The starting design was a helical minibinder of 79 residues, set against a bacteriophage-related protein from Pseudomonadota.

Target sequence: MLQEQKRAGEFLIAEGNGSLSRENIVIASGSGALVAGTVLGKVTASGEYGPYDNDDTTTGLGAAAGILYAPVDATSAATAAVLIARHAEVDGDLLTGLDATGTADLAALQIIVR

Starting binder sequence: SYYRDFFEFLQEFLEALMRSIPEDPEATRREFEHLQRAFRRGREIMERFAEEMPLSPEEREMEREVERLMEELERRLRQ

Modelled complex:
């Protein structure tokens, strides 16, 4: 049953060429069920992604690295996903986990939060 | 272009951080260090796509202003 689940890419206002703005990634096992629009960081050691967490100073998740395009469930296994990695304009009201420093990180990737 | 919004955002954020120094210098330092990393990553992106999306002369001037503000903020935080 779908309730208030955001649709894939619903947060996108504008996007450059999808092959340039999107990347295929792996969400780390144990990251839970994540909704479209979740701000993600990259674990430096593994190259896998998980929820952005500004309080993380050790793994790499403290730097926002993009936005999850479509919902995934990575509770029990590492899971393939699509990342909005650069060159997009997005609706901040539809993002999950965003804060001021995460907004700066996304802006550096030319992902502009409106 | 994309770079104008990025530089305007950084400029505004840096100016706000300068005003925050008297209230909470430790938090300001942490946020400033985060912004320094974000700026370096932004430069890497601009370099990667330089042929497709070169900086305009105006955007180069905006980048220099951001750099000047970062140097000034760093100086104030070390005092």
């Amino acid at each position: 049953m779908l309730q208030e689940q955001k649709r894939a890419g619903e947060f996108l206002i504008a996007e450059g060429n999808g092959s340039l703005s999107r990347e295929n990634i792996v969400i780390a096992s144990g990251s839970g069920a994540l909704v479209a629009g979740t701000v993600l960081g990259k674990v430096t050691a593994s190259g896998e992604y998980g929820p952005y967490d500004n309080d993380d100073t050790t793994t790499g998740l403290g730097a926002a690295a993009g936005i999850l395009y479509a919902p995934v469930d990575a509770t029990s296994a590492a899971t393939a996903a699509v990342l909005i990695a650069r060159h997009a304009e997005v609706d901040g009201d539809l993002l999950t986990g965003l804060d001021a420093t995460g907004t700066a990180d996304l802006a550096a990737l030319q992902i502009i939060v409106r | 272009s994309y770079y104008r919004d990025f530089f305007e955002f950084l400029q505004e954020f840096l100016e706000a951080l300068m005003r925050s120094i008297p209230e909470d210098p430790e938090a300001t330092r942490r946020e400033f260090e985060h912004l320094q990393r974000a700026f370096r990553r932004g430069r890497e992106i601009m370099e990667r796509f330089a042929e497709e999306m070169p900086l305009s002369p105006e955007e180069r001037e905006m980048e220099r202003e951001v750099e000047r503000l970062m140097e000034e903020l760093e100086r104030r935080l070390r005092q």

Nothing here was measured: every structure and every effect on binding is a prediction.

The binder laid its first two helices against a target helix running from about Ala100 to Leu109. From helix 1, Phe6, Phe9 and Phe13 covered that helix's alanine-rich face, while Asp5 paired with target Arg114 on a nearby strand. From helix 2, His34, Ala38 and Ile45 followed the same target helix, and Phe49 reached a loop carrying target Arg86 and His87. Each trial edited the best design so far, called the parent.

## Trial 1: Ala38 to His

Ala38, in the binder's second helix, rested against target Ala104. When histidine was introduced here, predicted binding declined.

His38 touched target Tyr52 and hydrogen-bonded to Asn54, Thr101 and Asp105, but the binder shifted, and its Asp5 lost the salt bridge to target Arg114. Making room for the ring probably cost more than the new bonds repaid.

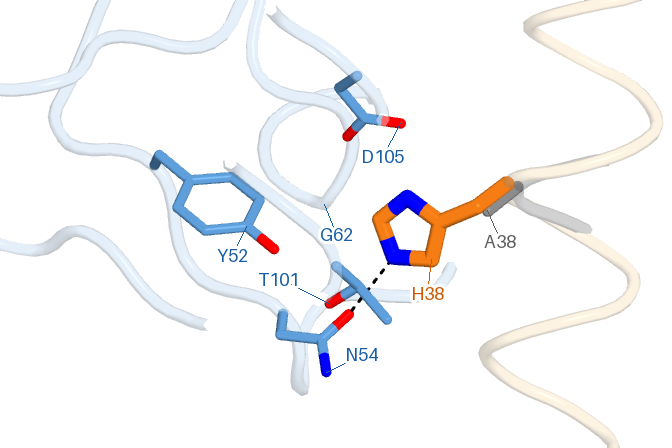
Ala38 to His near target Tyr52, Asn54, Thr101 and Asp105, with the old binder laid onto the new pose (old side chain gray, new one orange, target residues blue). Each close-up shows one of several predicted models, with close polar atoms joined by dashes; the text follows the consensus of the predictions, so the two can differ.

## Trial 2: Phe13 to Ile

Phe13, on binder helix 1, covered target Ala100 and Ala104. Isoleucine in its place made a far worse binder in the prediction.

The variant could not be placed reliably on the target. Alanines leave a shallow surface, which a broad aromatic ring may cover better than a shorter, branched side chain.

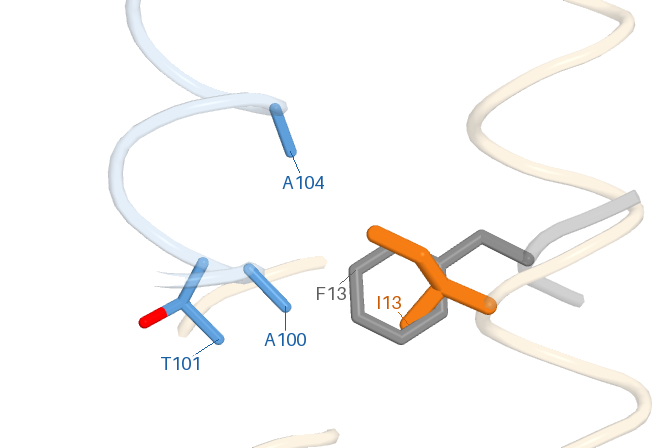
Phe13 to Ile, with target Ala100, Thr101 and Ala104.

## Trial 3: Ala38 to Glu

This edit replaced the binder's methyl group beside target Ala104 with a longer, acidic side chain. The variant's predicted grip was much looser than the parent's.

No trustworthy arrangement of the complex emerged. Glutamate probably crowded a tight spot, and its charge may also have been unwelcome near target Asp105.

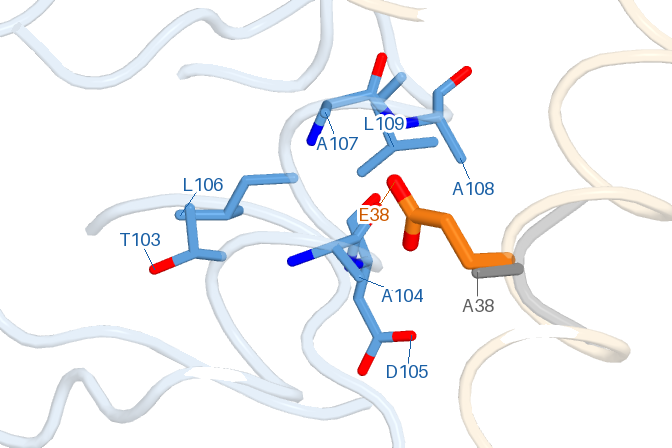
Ala38 to Glu, laid onto the parent's pose, with target residues Thr103 through Leu109.

## Trial 4: Asp5 to Ala

Binder Asp5 lay against target Ile112 and formed a salt bridge with Arg114, though it also sat near the like charge of target Glu89. According to the model, alanine here lowered affinity sharply.

The binder's position became uncertain. The salt bridge was likely worth more than any relief from repulsion.

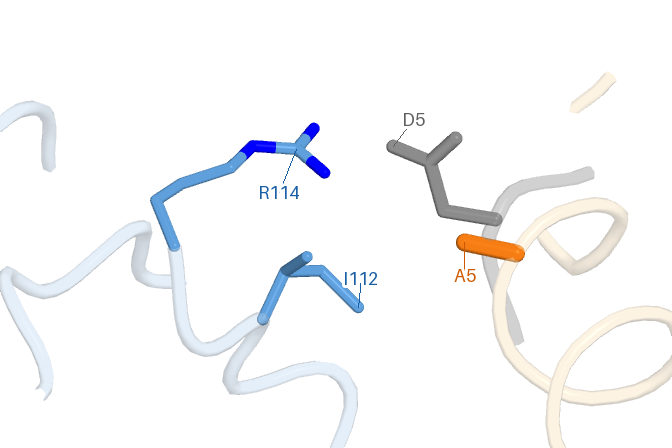
Asp5 to Ala, with target Ile112 and Arg114.

## Trial 5: Glu31 to Thr

Glu31, on binder helix 2, only grazed target Thr101. The computed verdict on threonine was that binding worsened greatly.

The model found no convincing fit, which so slight a contact does not explain. One possibility is that threonine, a poorer helix former than glutamate, unsettled the helix.

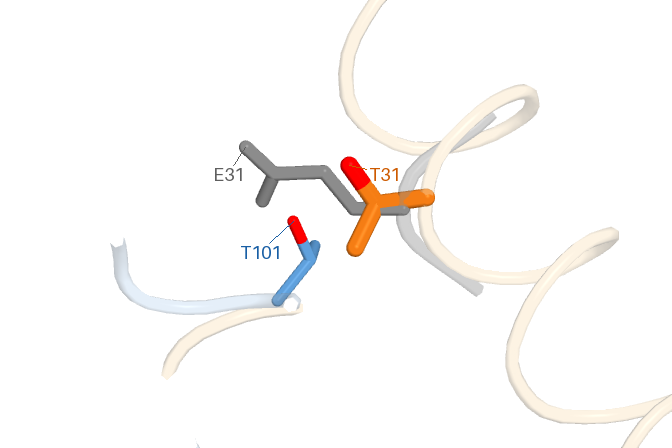
Glu31 to Thr, laid onto the parent's pose, with target Thr101.

## Trial 6: Asp5 to Ser

Serine put a small polar group where binder Asp5 had met target Ile112 and Arg114. When this edit entered the parent, modelled binding fell steeply.

As with alanine, there was no dependable structure to inspect. Both edits removed the negative charge, suggesting that polarity alone could not replace a carboxylate opposite the arginine.

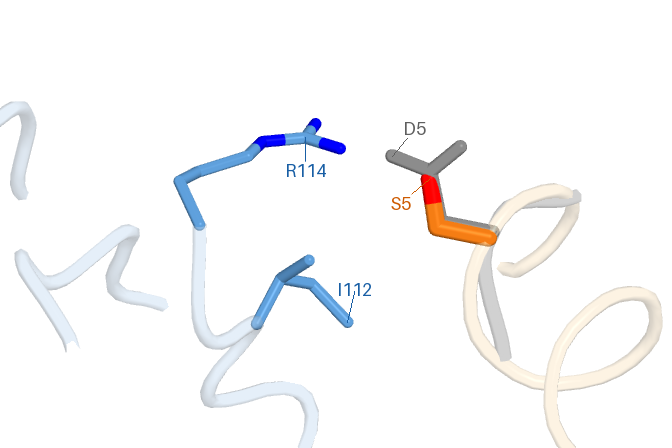
Asp5 to Ser, laid onto the parent's pose, with target Ile112 and Arg114.

## Trial 7: His34 to Val

Binder His34 sat against target Thr101 and Asp105, hydrogen-bonding to the latter. Valine gave a much weaker predicted binder.

How the variant would sit was left unresolved. Valine's side chain cannot form hydrogen bonds, so the edit probably removed a polar anchor.

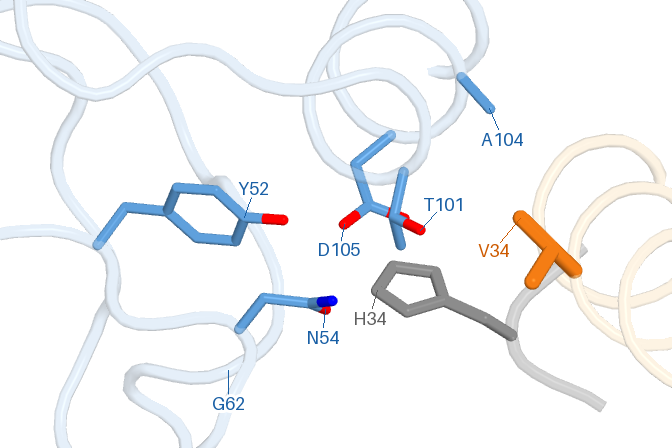
His34 to Val, with target residues including Asn54, Thr101 and Asp105.

## Trial 8: Phe49 to Tyr

Binder Phe49 leaned on target Arg86 and His87, and tyrosine added a hydroxyl to its ring. The variant's modelled grip was tighter than before, and it became the parent.

Tyr49 stayed against target His87. Elsewhere, binder Phe13 gained contact with target Thr101, and binder Arg48 no longer sat close to target Arg86. Easing that repulsion may have helped, and a more polar ring plausibly suited this polar loop.

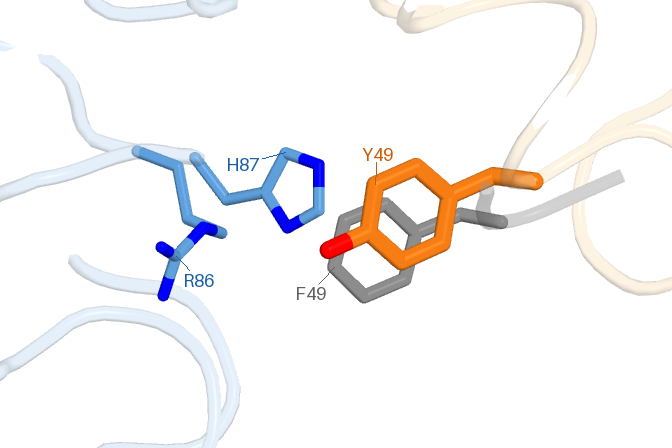
Phe49 to Tyr, with target Arg86 and His87.

## Trial 9: Tyr2 to Glu

Tyr2, just ahead of the binder's first helix, lay against target His87 and Gln110. The model indicated that glutamate here lowered affinity.

Glu2 only brushed those residues, and binder Phe13 lost contact with target Ala104. The flexible acid apparently could not replace the ring's packing surface.

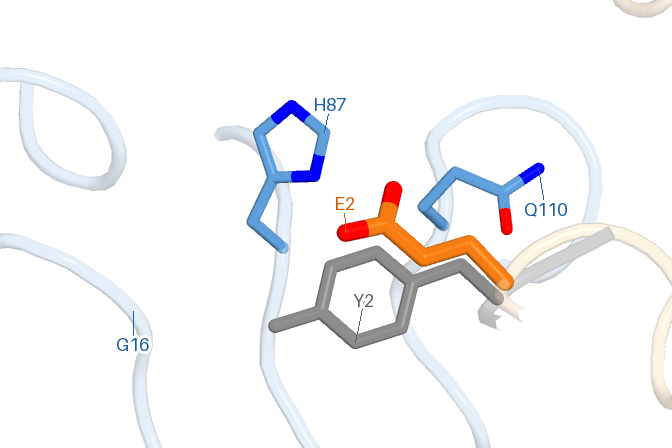
Tyr2 to Glu, with target Gly16, His87 and Gln110.

## Trial 10: Leu35 to Tyr

Binder Leu35 made only glancing contact with target Ala104. With tyrosine there, the predicted verdict was far weaker binding.

The complex could not be modelled with confidence, so the cause is unclear. The larger ring may have crowded the target helix or disturbed the binder's own packing.

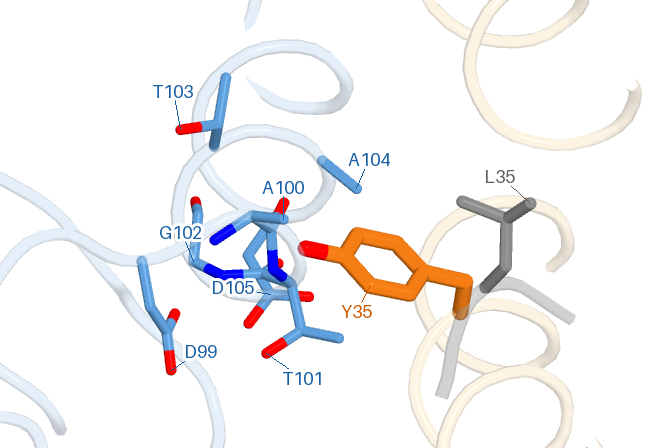
Leu35 to Tyr, laid onto the parent's pose, with target residues Asp99 through Asp105.

## Trial 11: Tyr2 to His

Histidine offered a different aromatic ring where binder Tyr2 met target His87 and Gln110. When it was introduced into the parent, predicted binding dropped sharply.

His2 kept just a faint contact with target Gln110. Binder Arg41 gained a hydrogen bond to the backbone of target Ala64, evidently without making up the loss. The smaller ring probably could not span the site.

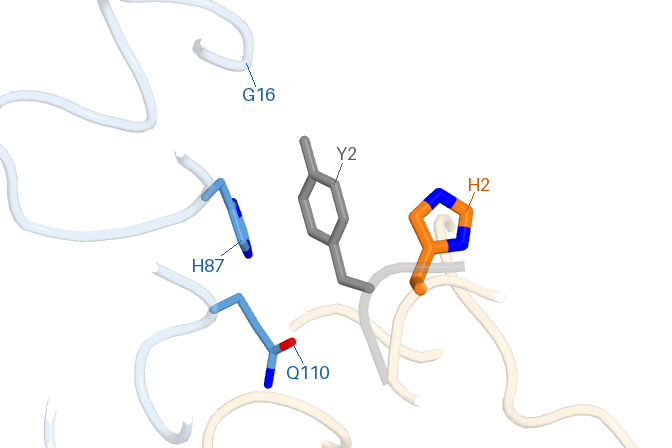
Tyr2 to His, with target Gly16, His87 and Gln110.

## Trial 12: Tyr2 to Gln

This edit exchanged the same binder ring, beside target His87 and Gln110, for a neutral amide. The computed result was a far poorer binder.

Gln2 scarcely reached target Gln110. Since a neutral replacement also did badly, lost tyrosine packing explains the results at this position better than charge does.

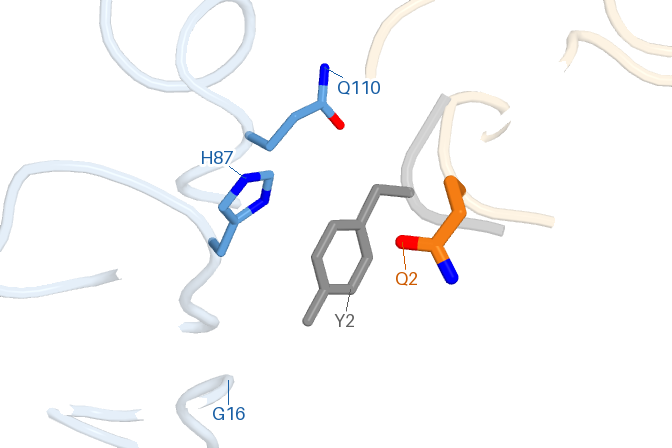
Tyr2 to Gln, with target Gly16, His87 and Gln110.

## Trial 13: His34 to Arg

In the current parent, binder His34 touched target Thr101 and hydrogen-bonded to both Asn54 and Asp105. The arginine variant's predicted hold was far looser.

It had no well-defined placement. Arginine could in principle pair with target Asp105, but this result and the valine one suggest that the site depended on histidine's compact shape and bonding geometry.

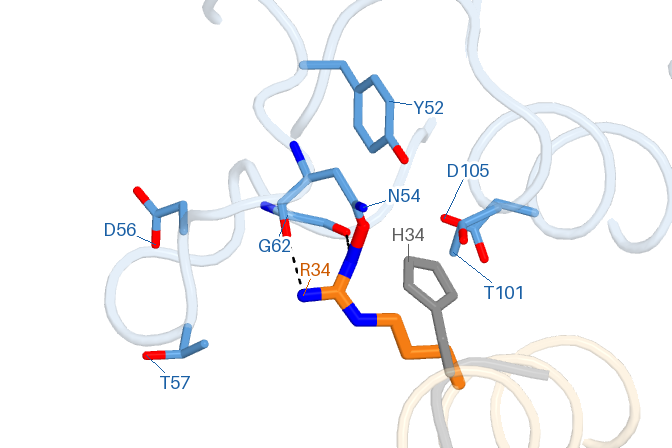
His34 to Arg, with target residues including Tyr52, Asn54, Thr101 and Asp105.

## Trial 14: Ile45 to Asn

Ile45, on binder helix 2, made a hydrophobic contact with target Leu109. By the model's account, asparagine raised affinity, and it joined Tyr49 in the parent.

Asn45 only skimmed target Ala108, Leu109 and Gln110, and binder Phe13 lost contact with target Ala104. However, binder Tyr2 gained contact with target Ala88 and a hydrogen bond to the His87 backbone, while binder Tyr49 reached target Arg86. Less bulk at position 45 may have let both tyrosines settle closer.

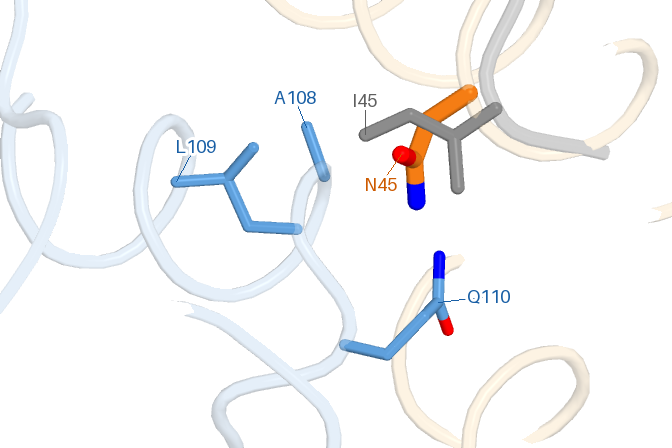
Ile45 to Asn, with target Ala108, Leu109 and Gln110.

## Trial 15: Gly42 to Ile

Binder Gly42 faced target Ala108 and hardly touched it. The modelled verdict on isoleucine was that binding worsened greatly.

Ile42 did pack against target Ala107 and Ala108, and binder helix 1 gained contacts too. But binder Tyr2 lost its hold on target His87 and Ala88. The added bulk probably pried that end of the interface away.

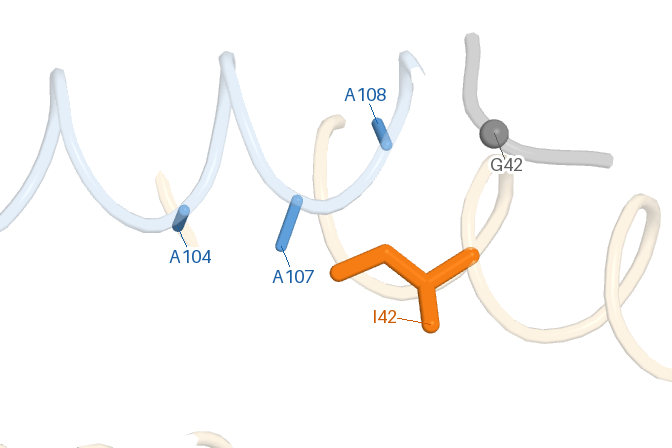
Gly42 to Ile, with target Ala104, Ala107 and Ala108.

## Trial 16: Met46 to Gln

Binder Met46 had only a marginal contact with target Gln110. When glutamine took its place, predicted binding improved, and the edit was carried forward with Asn45 and Tyr49.

Gln46 itself made no consistent contact with the target. Binder Tyr2, though, traded its hydrogen bond to target His87 for packing and a hydrogen bond with target Glu89, and its backbone bonded to target Gln110. The benefit seems to have been indirect, through a better seat for Tyr2.

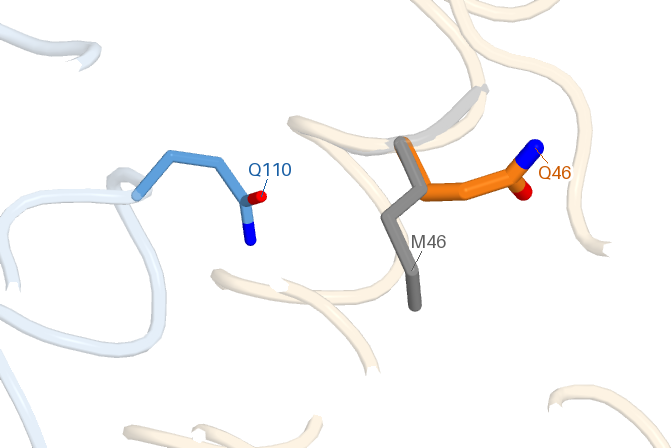
Met46 to Gln, with target Gln110.

## Trial 17: Ala38 to Leu

Binder Ala38 still rested on target Ala104, and leucine offered a larger hydrophobic group there. The model predicted a steep loss of affinity.

Leu38 kept that contact, but binder Tyr2 lost its hydrogen bonds to target Glu89 and Gln110, and binder Phe9 left target Thr103. New contacts, including one from binder Tyr2 to the backbone of target Gly16, did not compensate. Histidine, glutamate and leucine differ chemically, so size was probably their shared problem.

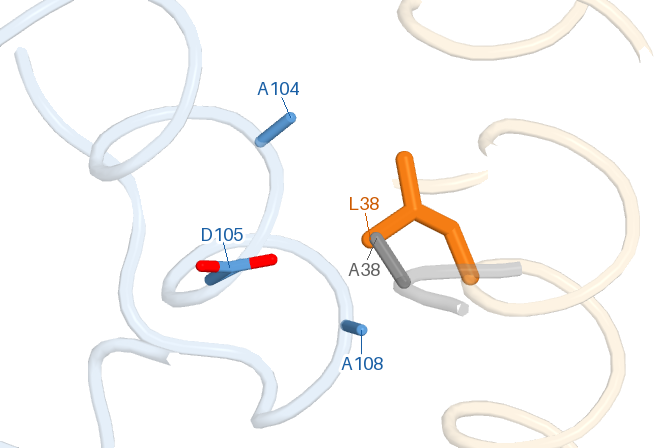
Ala38 to Leu, with target Ala104, Asp105 and Ala108.

## What this target wants

The best design came from trial 16 and combined Phe49 to Tyr, Ile45 to Asn and Met46 to Gln. It was predicted to bind far better than the start.

Final binder sequence: SYYRDFFEFLQEFLEALMRSIPEDPEATRREFEHLQRAFRRGRENQERYAEEMPLSPEEREMEREVERLMEELERRLRQ

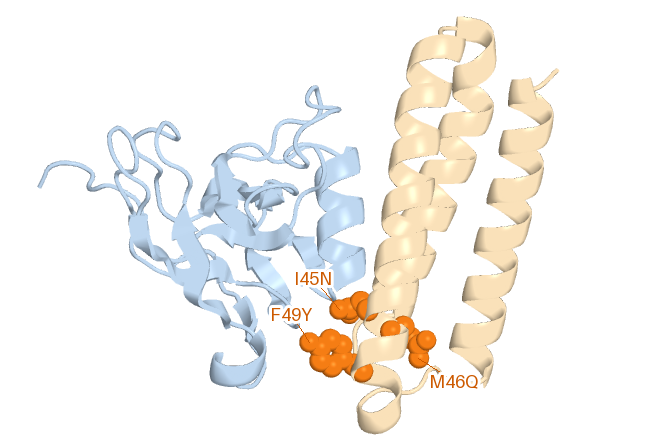
The final complex, with the target pale blue, the binder pale orange and the side chains that differ from the start as orange spheres.

The predictions favored aromatic rings over the target's alanine-rich helix, supplied by binder Phe6, Phe9 and Phe13, though only Phe13 was tested. They also favored two specific polar anchors on the binder: Asp5 opposite target Arg114, and His34 bonding to target Asn54 and Asp105.

Around target Arg86 to Glu89, tyrosine was the preferred side chain at binder positions 2 and 49. Amides at binder positions 45 and 46 did better than the original hydrophobic residues, apparently by helping Tyr2 in particular to engage.

The predictions argued against replacing Tyr2 or either anchor, and against adding bulk at binder Ala38 or Gly42, where new contacts came at the expense of existing ones. Even binder Glu31 and Leu35, which hardly met the target, did better than the replacements tried. The favored binder kept small residues directly against the target helix, with rings and well-matched polar groups around them.